Researcher: The target is a bacterial DinB family protein: MASVQRVGLDRLASQCKAIGQEVEQAFATMGLRALNTQPGPGRWSVAQCLDHLVVTDRGYLELGHRLARGETVHGFMGRLPLLPALFGGMLLASLTPTPARKYKAPASWQPSADELPVEIVPRFLEQQHHVLNMIHAAGRLDAERIIVSSPAAHWMCYSWADALRILVAHQRRHLNQALAVKAGLPGST

The starting minibinder is: MRKLSPEEKRKEMRRLLAKFLKKAEAFIPIKYGFFYDLTEEELKKIAELNEELEEIAKQMKAVAENN

The two are predicted to dock like this:
């Protein structure tokens, strides 16, 4: 497994902005039917990929608000030496842009609906603005030392900086998935 | 849990941490690899692993706080 390079917050903010621009360029003019066309049974449409990101990133935005209020947001496992760096590294290594194997997301991370309105695109873009602001705000915190527990698994902990890296890597993963879905649609040119 | 000596705490913590890390190594690629074709059995396995990891974490906390 190749080692994961940990980019700084400035680079991370640039990546977040680029993802928003790519989503807008690729998906903003797609009609309702195209946005919701699934490439096969149990396979997500473009809209479902975007909704998944909206749902999952909301958990991190909630952590960011709590950190802005000065709250402690980790449990016992986050107090153990080396574990946050280990879990951050393990999770980042697992978040390749295109996974070697495919699994269904857990029910708690499933998209909100089978058919989503065209407004899912501007909804993602509006939330991406909040994500970008959260990354910028992390520059005023000691993000490499602040520890958080994952919204998905309370025993799993990593630095706030790693949480933001995980968020952006996860966005890239599903953006690539959505782009592949679009590319496979009839008349996608 | 009875009082543990500092050496007993260290030994038990090492045992629990090794058990925890082995299960976390199995959990993370399945849950966070963002795979889309999980069977119902695999989804059940993920939930069971998560519950086991939470229980081990609770045990580690209890050992650390044993006085």
């Amino acid at each position: 497994m190749a080692s994961v390079q940990r980019v700084g917050l400035d680079r991370l903010a640039s990546q977040c902005k680029a993802i928003g621009q790519e989503v807008e360029q690729a998906f903003a003019t797609m009609g309702l039917r195209a946005l919701n066309t699934q490439p096969g049974p149990g396979r997500w449409s473009v809209a479902q990929c975007l909704d998944h990101l909206v749902v999952t990133d909301r958990g991190y935005l909630e952590l960011g608000h709590r950190l802005a209020r000065g709250e402690t947001v980790h449990g016992f496992m986050g107090r153990l030496p080396l574990l946050p760096a280990l879990f951050g590294g393990m999770l980042l290594a697992s978040l390749t842009p295109t996974p070697a194997r495919k699994y269904k997301a857990p029910a708690s991370w499933q998209p909100s609906a089978d058919e989503l309105p065209v407004e899912i695109v501007p909804r993602f873009l509006e939330q991406q603005h909040h994500v970008l602001n959260m990354i910028h705000a992390a520059g005023r915190l000691d993000a490499e030392r602040i520890i958080v527990s994952s919204p998905a698994a309370h025993w799993m902990c990593y630095s706030w900086a790693d949480a933001l890296r995980i968020l952006v890597a996860h966005q890239r993963r599903h953006l690539n998935q959505a782009l592949a879905v679009k590319a496979g649609l009839p008349g996608s040119t | 849990m009875r009082k543990l000596s500092p050496e007993e705490k260290r030994k038990e913590m090492r045992r629990l941490l090794a058990k925890f890390l082995k299960k976390a190594e199995a959990f993370i690629p399945i849950k966070y690899g963002f795979f889309y074709d999980l069977t119902e059995e695999e989804l059940k396995k993920i939930a069971e692993l998560n519950e086991e990891l939470e229980e081990i974490a609770k045990q580690m906390k209890a050992v650390a706080e044993n006085n």

Modeller: All structures and binding changes here are computed, not measured, with each variant judged by how a structure prediction model scores its interface.

Researcher: What about aspartate in place of Glu54 and tryptophan in place of Lys61? These binder residues contact the target's Trp155 and Phe76, respectively.

Modeller: The variant is far inferior by the score, and the model cannot place it reliably. Tryptophan may crowd Phe76, but either substitution could be responsible.

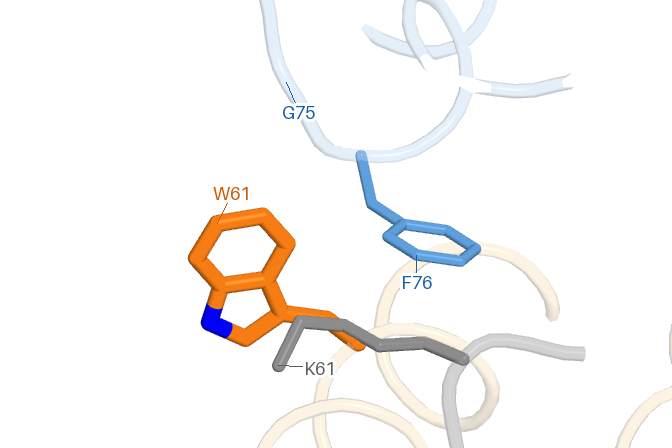
Tryptophan in place of Lys61 near Gly75 and Phe76, with the old side chain gray, the new one orange and target residues blue. These views use one predicted model apiece and draw its polar contacts as dashes; a bond that most other predictions lack is treated as absent in the text.

Researcher: And tryptophan in place of Phe34, a loop residue against the target's Trp109?

Modeller: Predicted binding is about the same. The larger ring meets the target's Arg101 and Tyr103 instead, apparently an even trade.

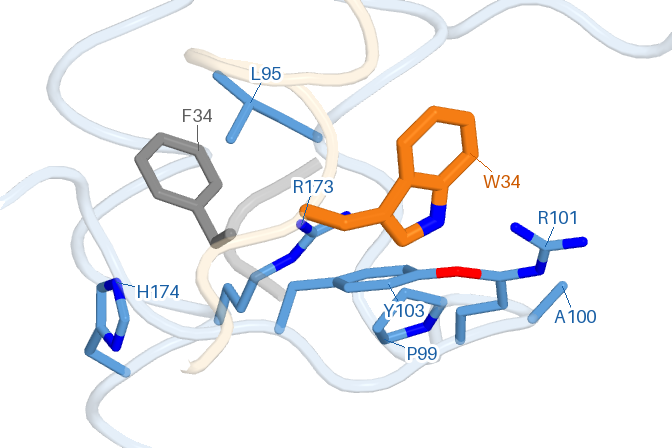
Tryptophan in place of Phe34, with target Arg101 and Tyr103.

Researcher: Take glutamate in place of Tyr36, which touches the target's Lys102, His174 and Gln177, plus glutamine in place of Lys61, by its Phe76.

Modeller: It comes out level in the prediction. Glu36 keeps only Lys102, and Gln61 still meets Phe76. Neither the ring nor the positive charge seems essential.

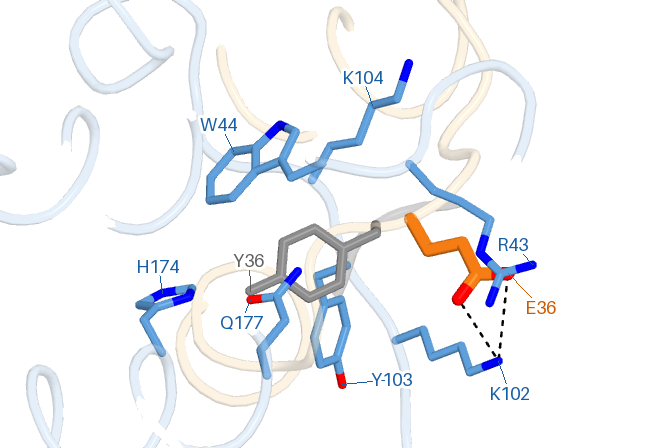
Glutamate in place of Tyr36, with target Lys102, His174 and Gln177.

Researcher: What of tryptophan in place of Ala57 and leucine in place of Lys61, facing the target's Met77 and Phe76 from the second helix?

Modeller: The model makes it much less likely to bind and finds no dependable arrangement. Tryptophan may not fit where alanine did, though leucine could contribute.

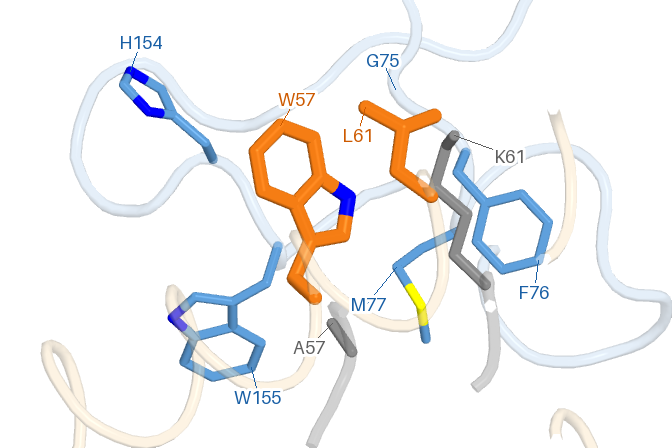
Tryptophan in place of Ala57 and leucine in place of Lys61, with target Phe76 and Met77.

Researcher: Consider tyrosine in place of Phe34, serine in place of Asp37 and tyrosine in place of Leu53. The originals meet the target's Trp109, Lys102 backbone and Trp155, respectively.

Modeller: This comes out behind in the prediction. Its placement is uncertain, so contacts cannot identify the cause.

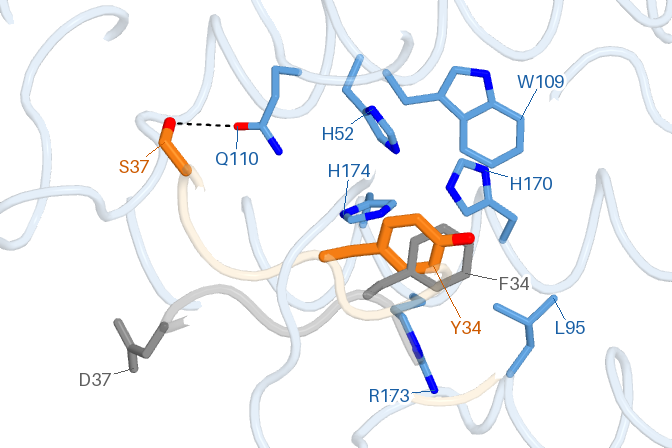
Tyrosine in place of Phe34 and serine in place of Asp37, with target Trp109 and Arg173.

Researcher: And phenylalanine in place of Tyr32, which rests against the target's Leu91 and Met156?

Modeller: The score hardly moves. The ring keeps both and adds the target's Ala152, suggesting this greasy patch has little use for the hydroxyl.

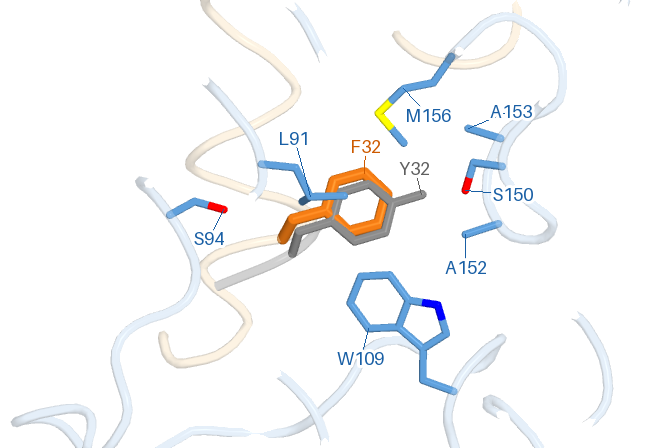
Phenylalanine in place of Tyr32, with target Leu91, Ala152 and Met156.

Researcher: How about glycine in place of Phe34, against the target's Trp109, and valine in place of Leu38, which grazes its Lys104?

Modeller: The variant is predicted to bind more tightly and becomes the parent sequence. Gly34 and Val38 only brush the target's Arg173 and Pro106, but the binder's Asp37 now lies against target Tyr103 and Lys104. Smaller residues may let the loop settle differently.

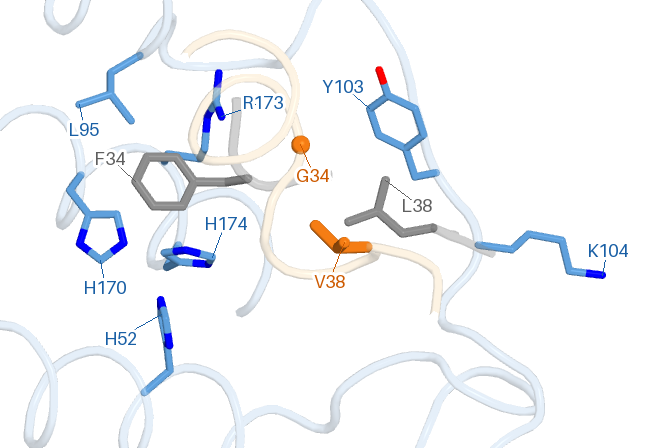
Glycine in place of Phe34 and valine in place of Leu38, with target Tyr103, Lys104 and Arg173.

Researcher: Then methionine in place of Val38, near the target's Pro106, and tryptophan in place of Asn50, which hydrogen-bonds to its Trp155?

Modeller: It falls far behind in the prediction, without a trustworthy placement. Swapping a small polar partner of Trp155 for a bulky ring may be costly, though methionine is not ruled out.

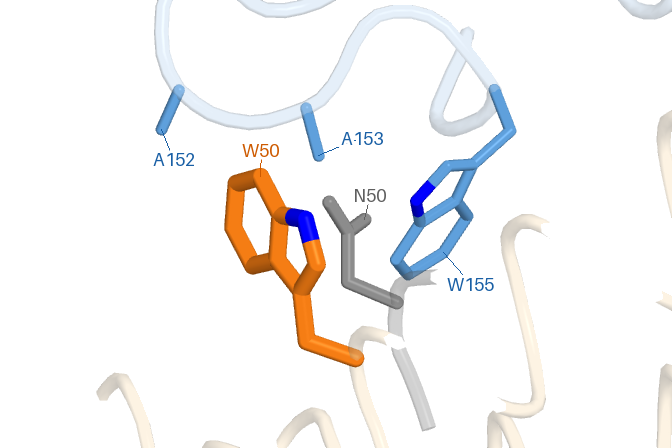
Tryptophan in place of Asn50, with target Ala153 and Trp155.

Researcher: What about glutamine in place of Asp37, now against the target's Tyr103 and Lys104?

Modeller: It is superior by the score and becomes the parent sequence. Gln37 reaches the target's Trp44, and the binder's Tyr32 gains target Leu95, although contacts with target His174 and Pro106 go. The longer, neutral side chain may suit the aromatic surroundings.

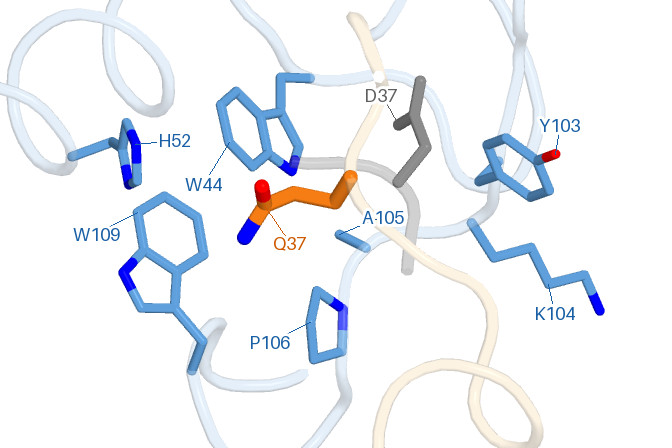
Glutamine in place of Asp37, with target Trp44, Tyr103 and Lys104.

Researcher: Take valine in place of Phe20, asparagine in place of Phe35 and aspartate in place of Asn50. On the target, Phe20 touches Met77, Phe87 and Trp155, Phe35 touches Pro99, and Asn50 hydrogen-bonds to Trp155.

Modeller: By the model this is more likely to bind, and all three carry forward. Val20 keeps Met77 and Phe87, Asn35 adds Arg173 and a backbone hydrogen bond to Gln177, and Asp50 retains its bond. The binder's Glu54 gains a bond to Trp155's backbone, and its Met60 gains target Phe76 and Leu80. The second helix may sit closer, but no substitution can be singled out.

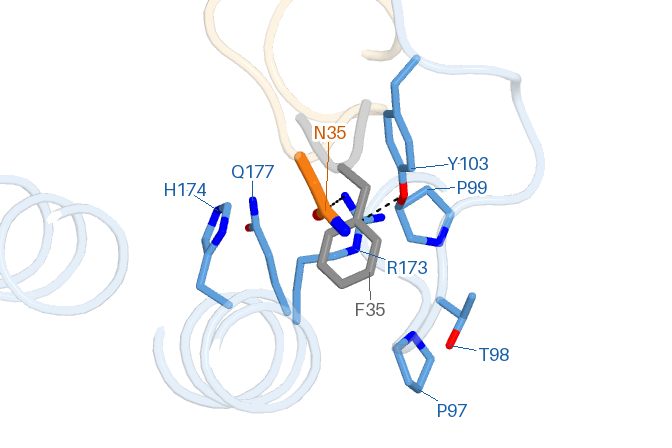
Asparagine in place of Phe35, with target Pro99, Arg173 and Gln177.

Researcher: And histidine in place of Pro29, which skims the target's Ser94 and Arg101, with glutamine in place of Lys61, by its Phe76?

Modeller: This comes out ahead in the prediction and becomes the parent sequence. Both keep their partners, while the binder's Gln37 gains a hydrogen bond to target Trp44's backbone and its Tyr36 shifts toward target Pro99 and Arg173. Removing proline may relax the helix leading into the loop, though that is not tested alone.

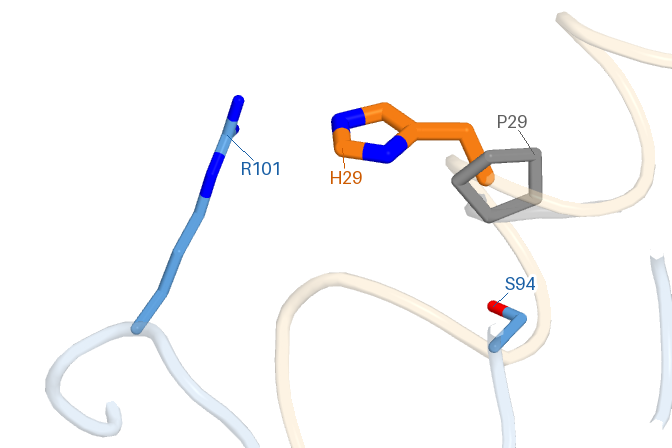
Histidine in place of Pro29, with target Ser94 and Arg101.

Researcher: What of tryptophan in place of Tyr32, against the target's Leu91 and Leu95, and phenylalanine in place of Asn35, against its Tyr103?

Modeller: Predicted binding is essentially unchanged. Trp32 adds the target's Ala152 and Met156, and Phe35 adds its Arg101 and a backbone bond to Arg173. Losing the salt bridge between binder Glu65 and target Arg79 may offset this.

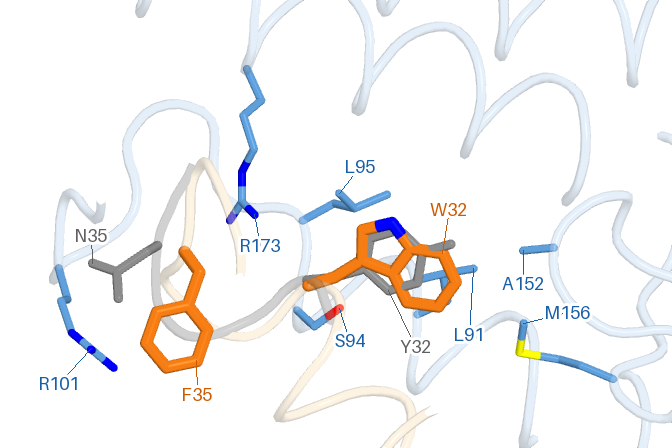
Tryptophan in place of Tyr32 and phenylalanine in place of Asn35, with target Leu91, Arg101 and Met156.

Researcher: Consider aspartate in place of both Tyr36 and Gln37. On the target, Tyr36 touches Pro99, Arg173 and Gln177, while Gln37 hydrogen-bonds to Gly42, Trp44 and Gln177.

Modeller: The score shows a tie. Both aspartates hydrogen-bond to Trp44, and Asp36 also bonds to Gln177, while the Glu65 salt bridge goes. The loop seems able to use alternative polar contacts.

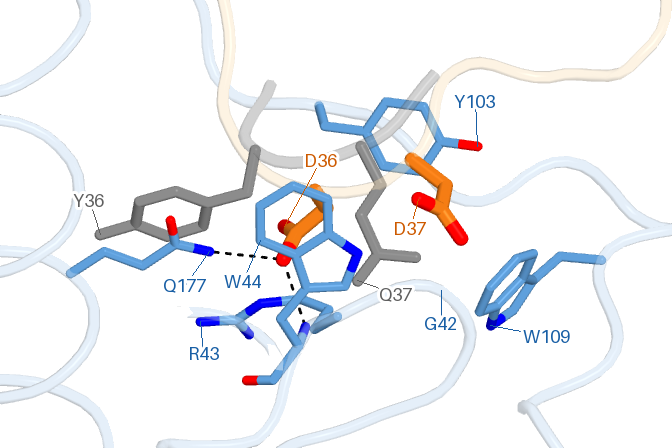
Aspartate in place of Tyr36 and Gln37, with target Trp44 and Gln177 and the old binder laid onto the new pose.

Researcher: And aspartate alone in place of Glu54, which hydrogen-bonds to the backbone of the target's His154 and Trp155?

Modeller: It is about as likely to bind, by the model. The shorter side chain only grazes them, so those bonds seem dispensable. This points to tryptophan at 61 in the first variant's drop, although the parent sequence differs.

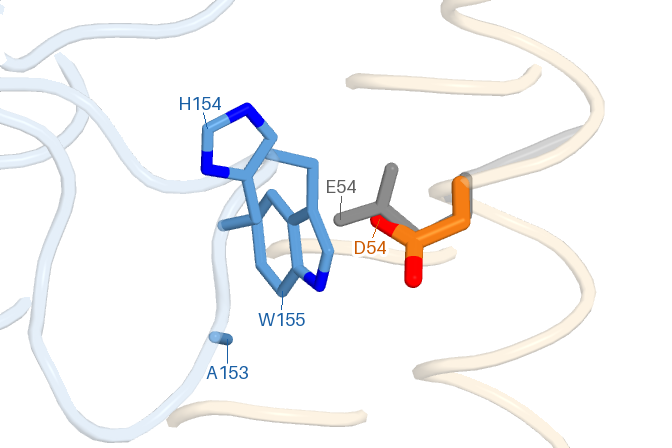
Aspartate in place of Glu54, with target His154 and Trp155.

Researcher: How about tyrosine in place of Phe27, against the target's Ala153, Trp155 and Met156?

Modeller: The prediction puts it level. Tyr27 keeps only Trp155, perhaps the contact that matters most here.

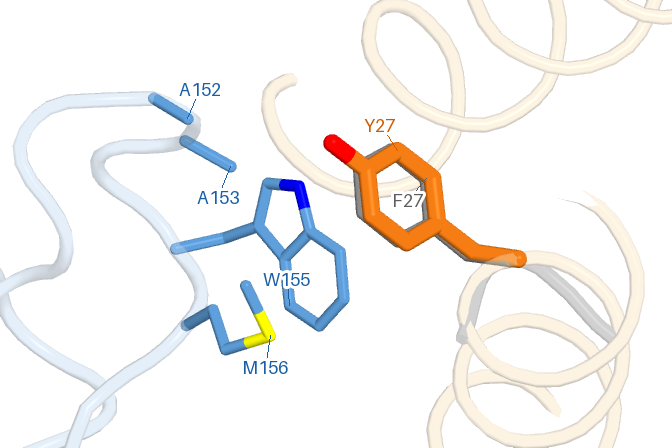
Tyrosine in place of Phe27, with target Ala153, Trp155 and Met156.

Researcher: Take valine in place of Ile28, methionine in place of Gly33 and isoleucine in place of Gln61. On the target, Ile28 touches Met90, Leu91 and Met156, Gly33's backbone bonds to Ser94, and Gln61 meets Phe76.

Modeller: The variant is predicted to bind much more weakly. Val28 loses Met156, Met33 touches Ser94 without the bond, and Ile61 still meets Phe76. The binder also loses Gln37's bond to Gln177, Ala64's contact with Phe76 and the Glu65 salt bridge. A side chain at 33 may disturb the turn, but the substitutions cannot be separated.

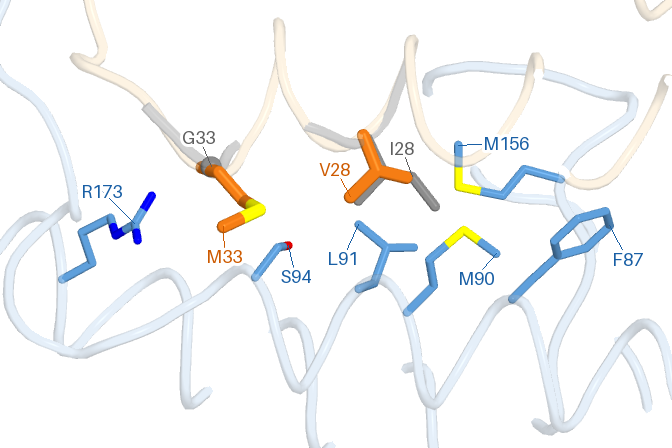
Valine in place of Ile28 and methionine in place of Gly33, with target Leu91, Ser94 and Met156.

Researcher: Which design is best overall?

Modeller: The parent sequence that gained His29 and Gln61 is far superior to the start by the score, with a confidently predicted interface: MRKLSPEEKRKEMRRLLAKVLKKAEAFIHIKYGGNYQVTEEELKKIAELDEELEEIAKQMQAVAENN

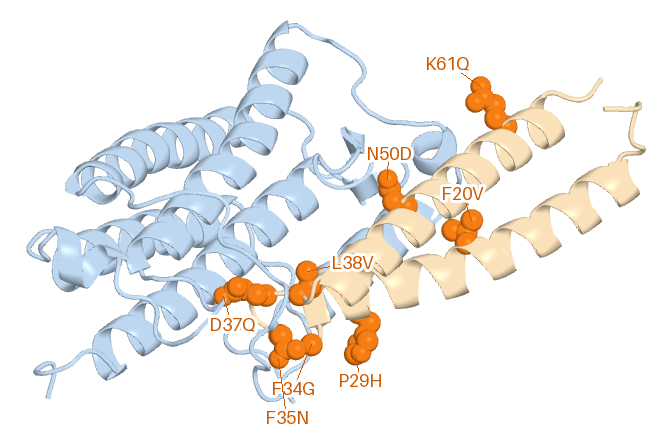
The final complex, with the target pale blue, the binder pale orange and side chains differing from the start as orange spheres.

Researcher: What does this target want from a binder?

Modeller: The predictions favor a hydrophobic first helix, with Leu17, Val20, Ala24 and Ile28 covering the target's Met77, Leu83, Phe87, Met90 and Leu91. Aromatic rings at 27 and 32 meet its Trp155 and Leu91, and the exact ring matters little.

In and around the loop, they favor glycine at 33 and 34, valine at 38 and glutamine at 37, reaching the target's Trp44. Positions 35 and 36 accept aromatic or polar residues.

On the second helix, they favor a small hydrogen-bonding residue at 50, with Leu53 alongside target Trp155, alanine at 57 against its Met77, and glutamine or lysine at 61 beside its Phe76. They disfavor variants with larger rings at 50, 53 or 57, or hydrophobic residues at 61, though each of those substitutions appears only in combination with others.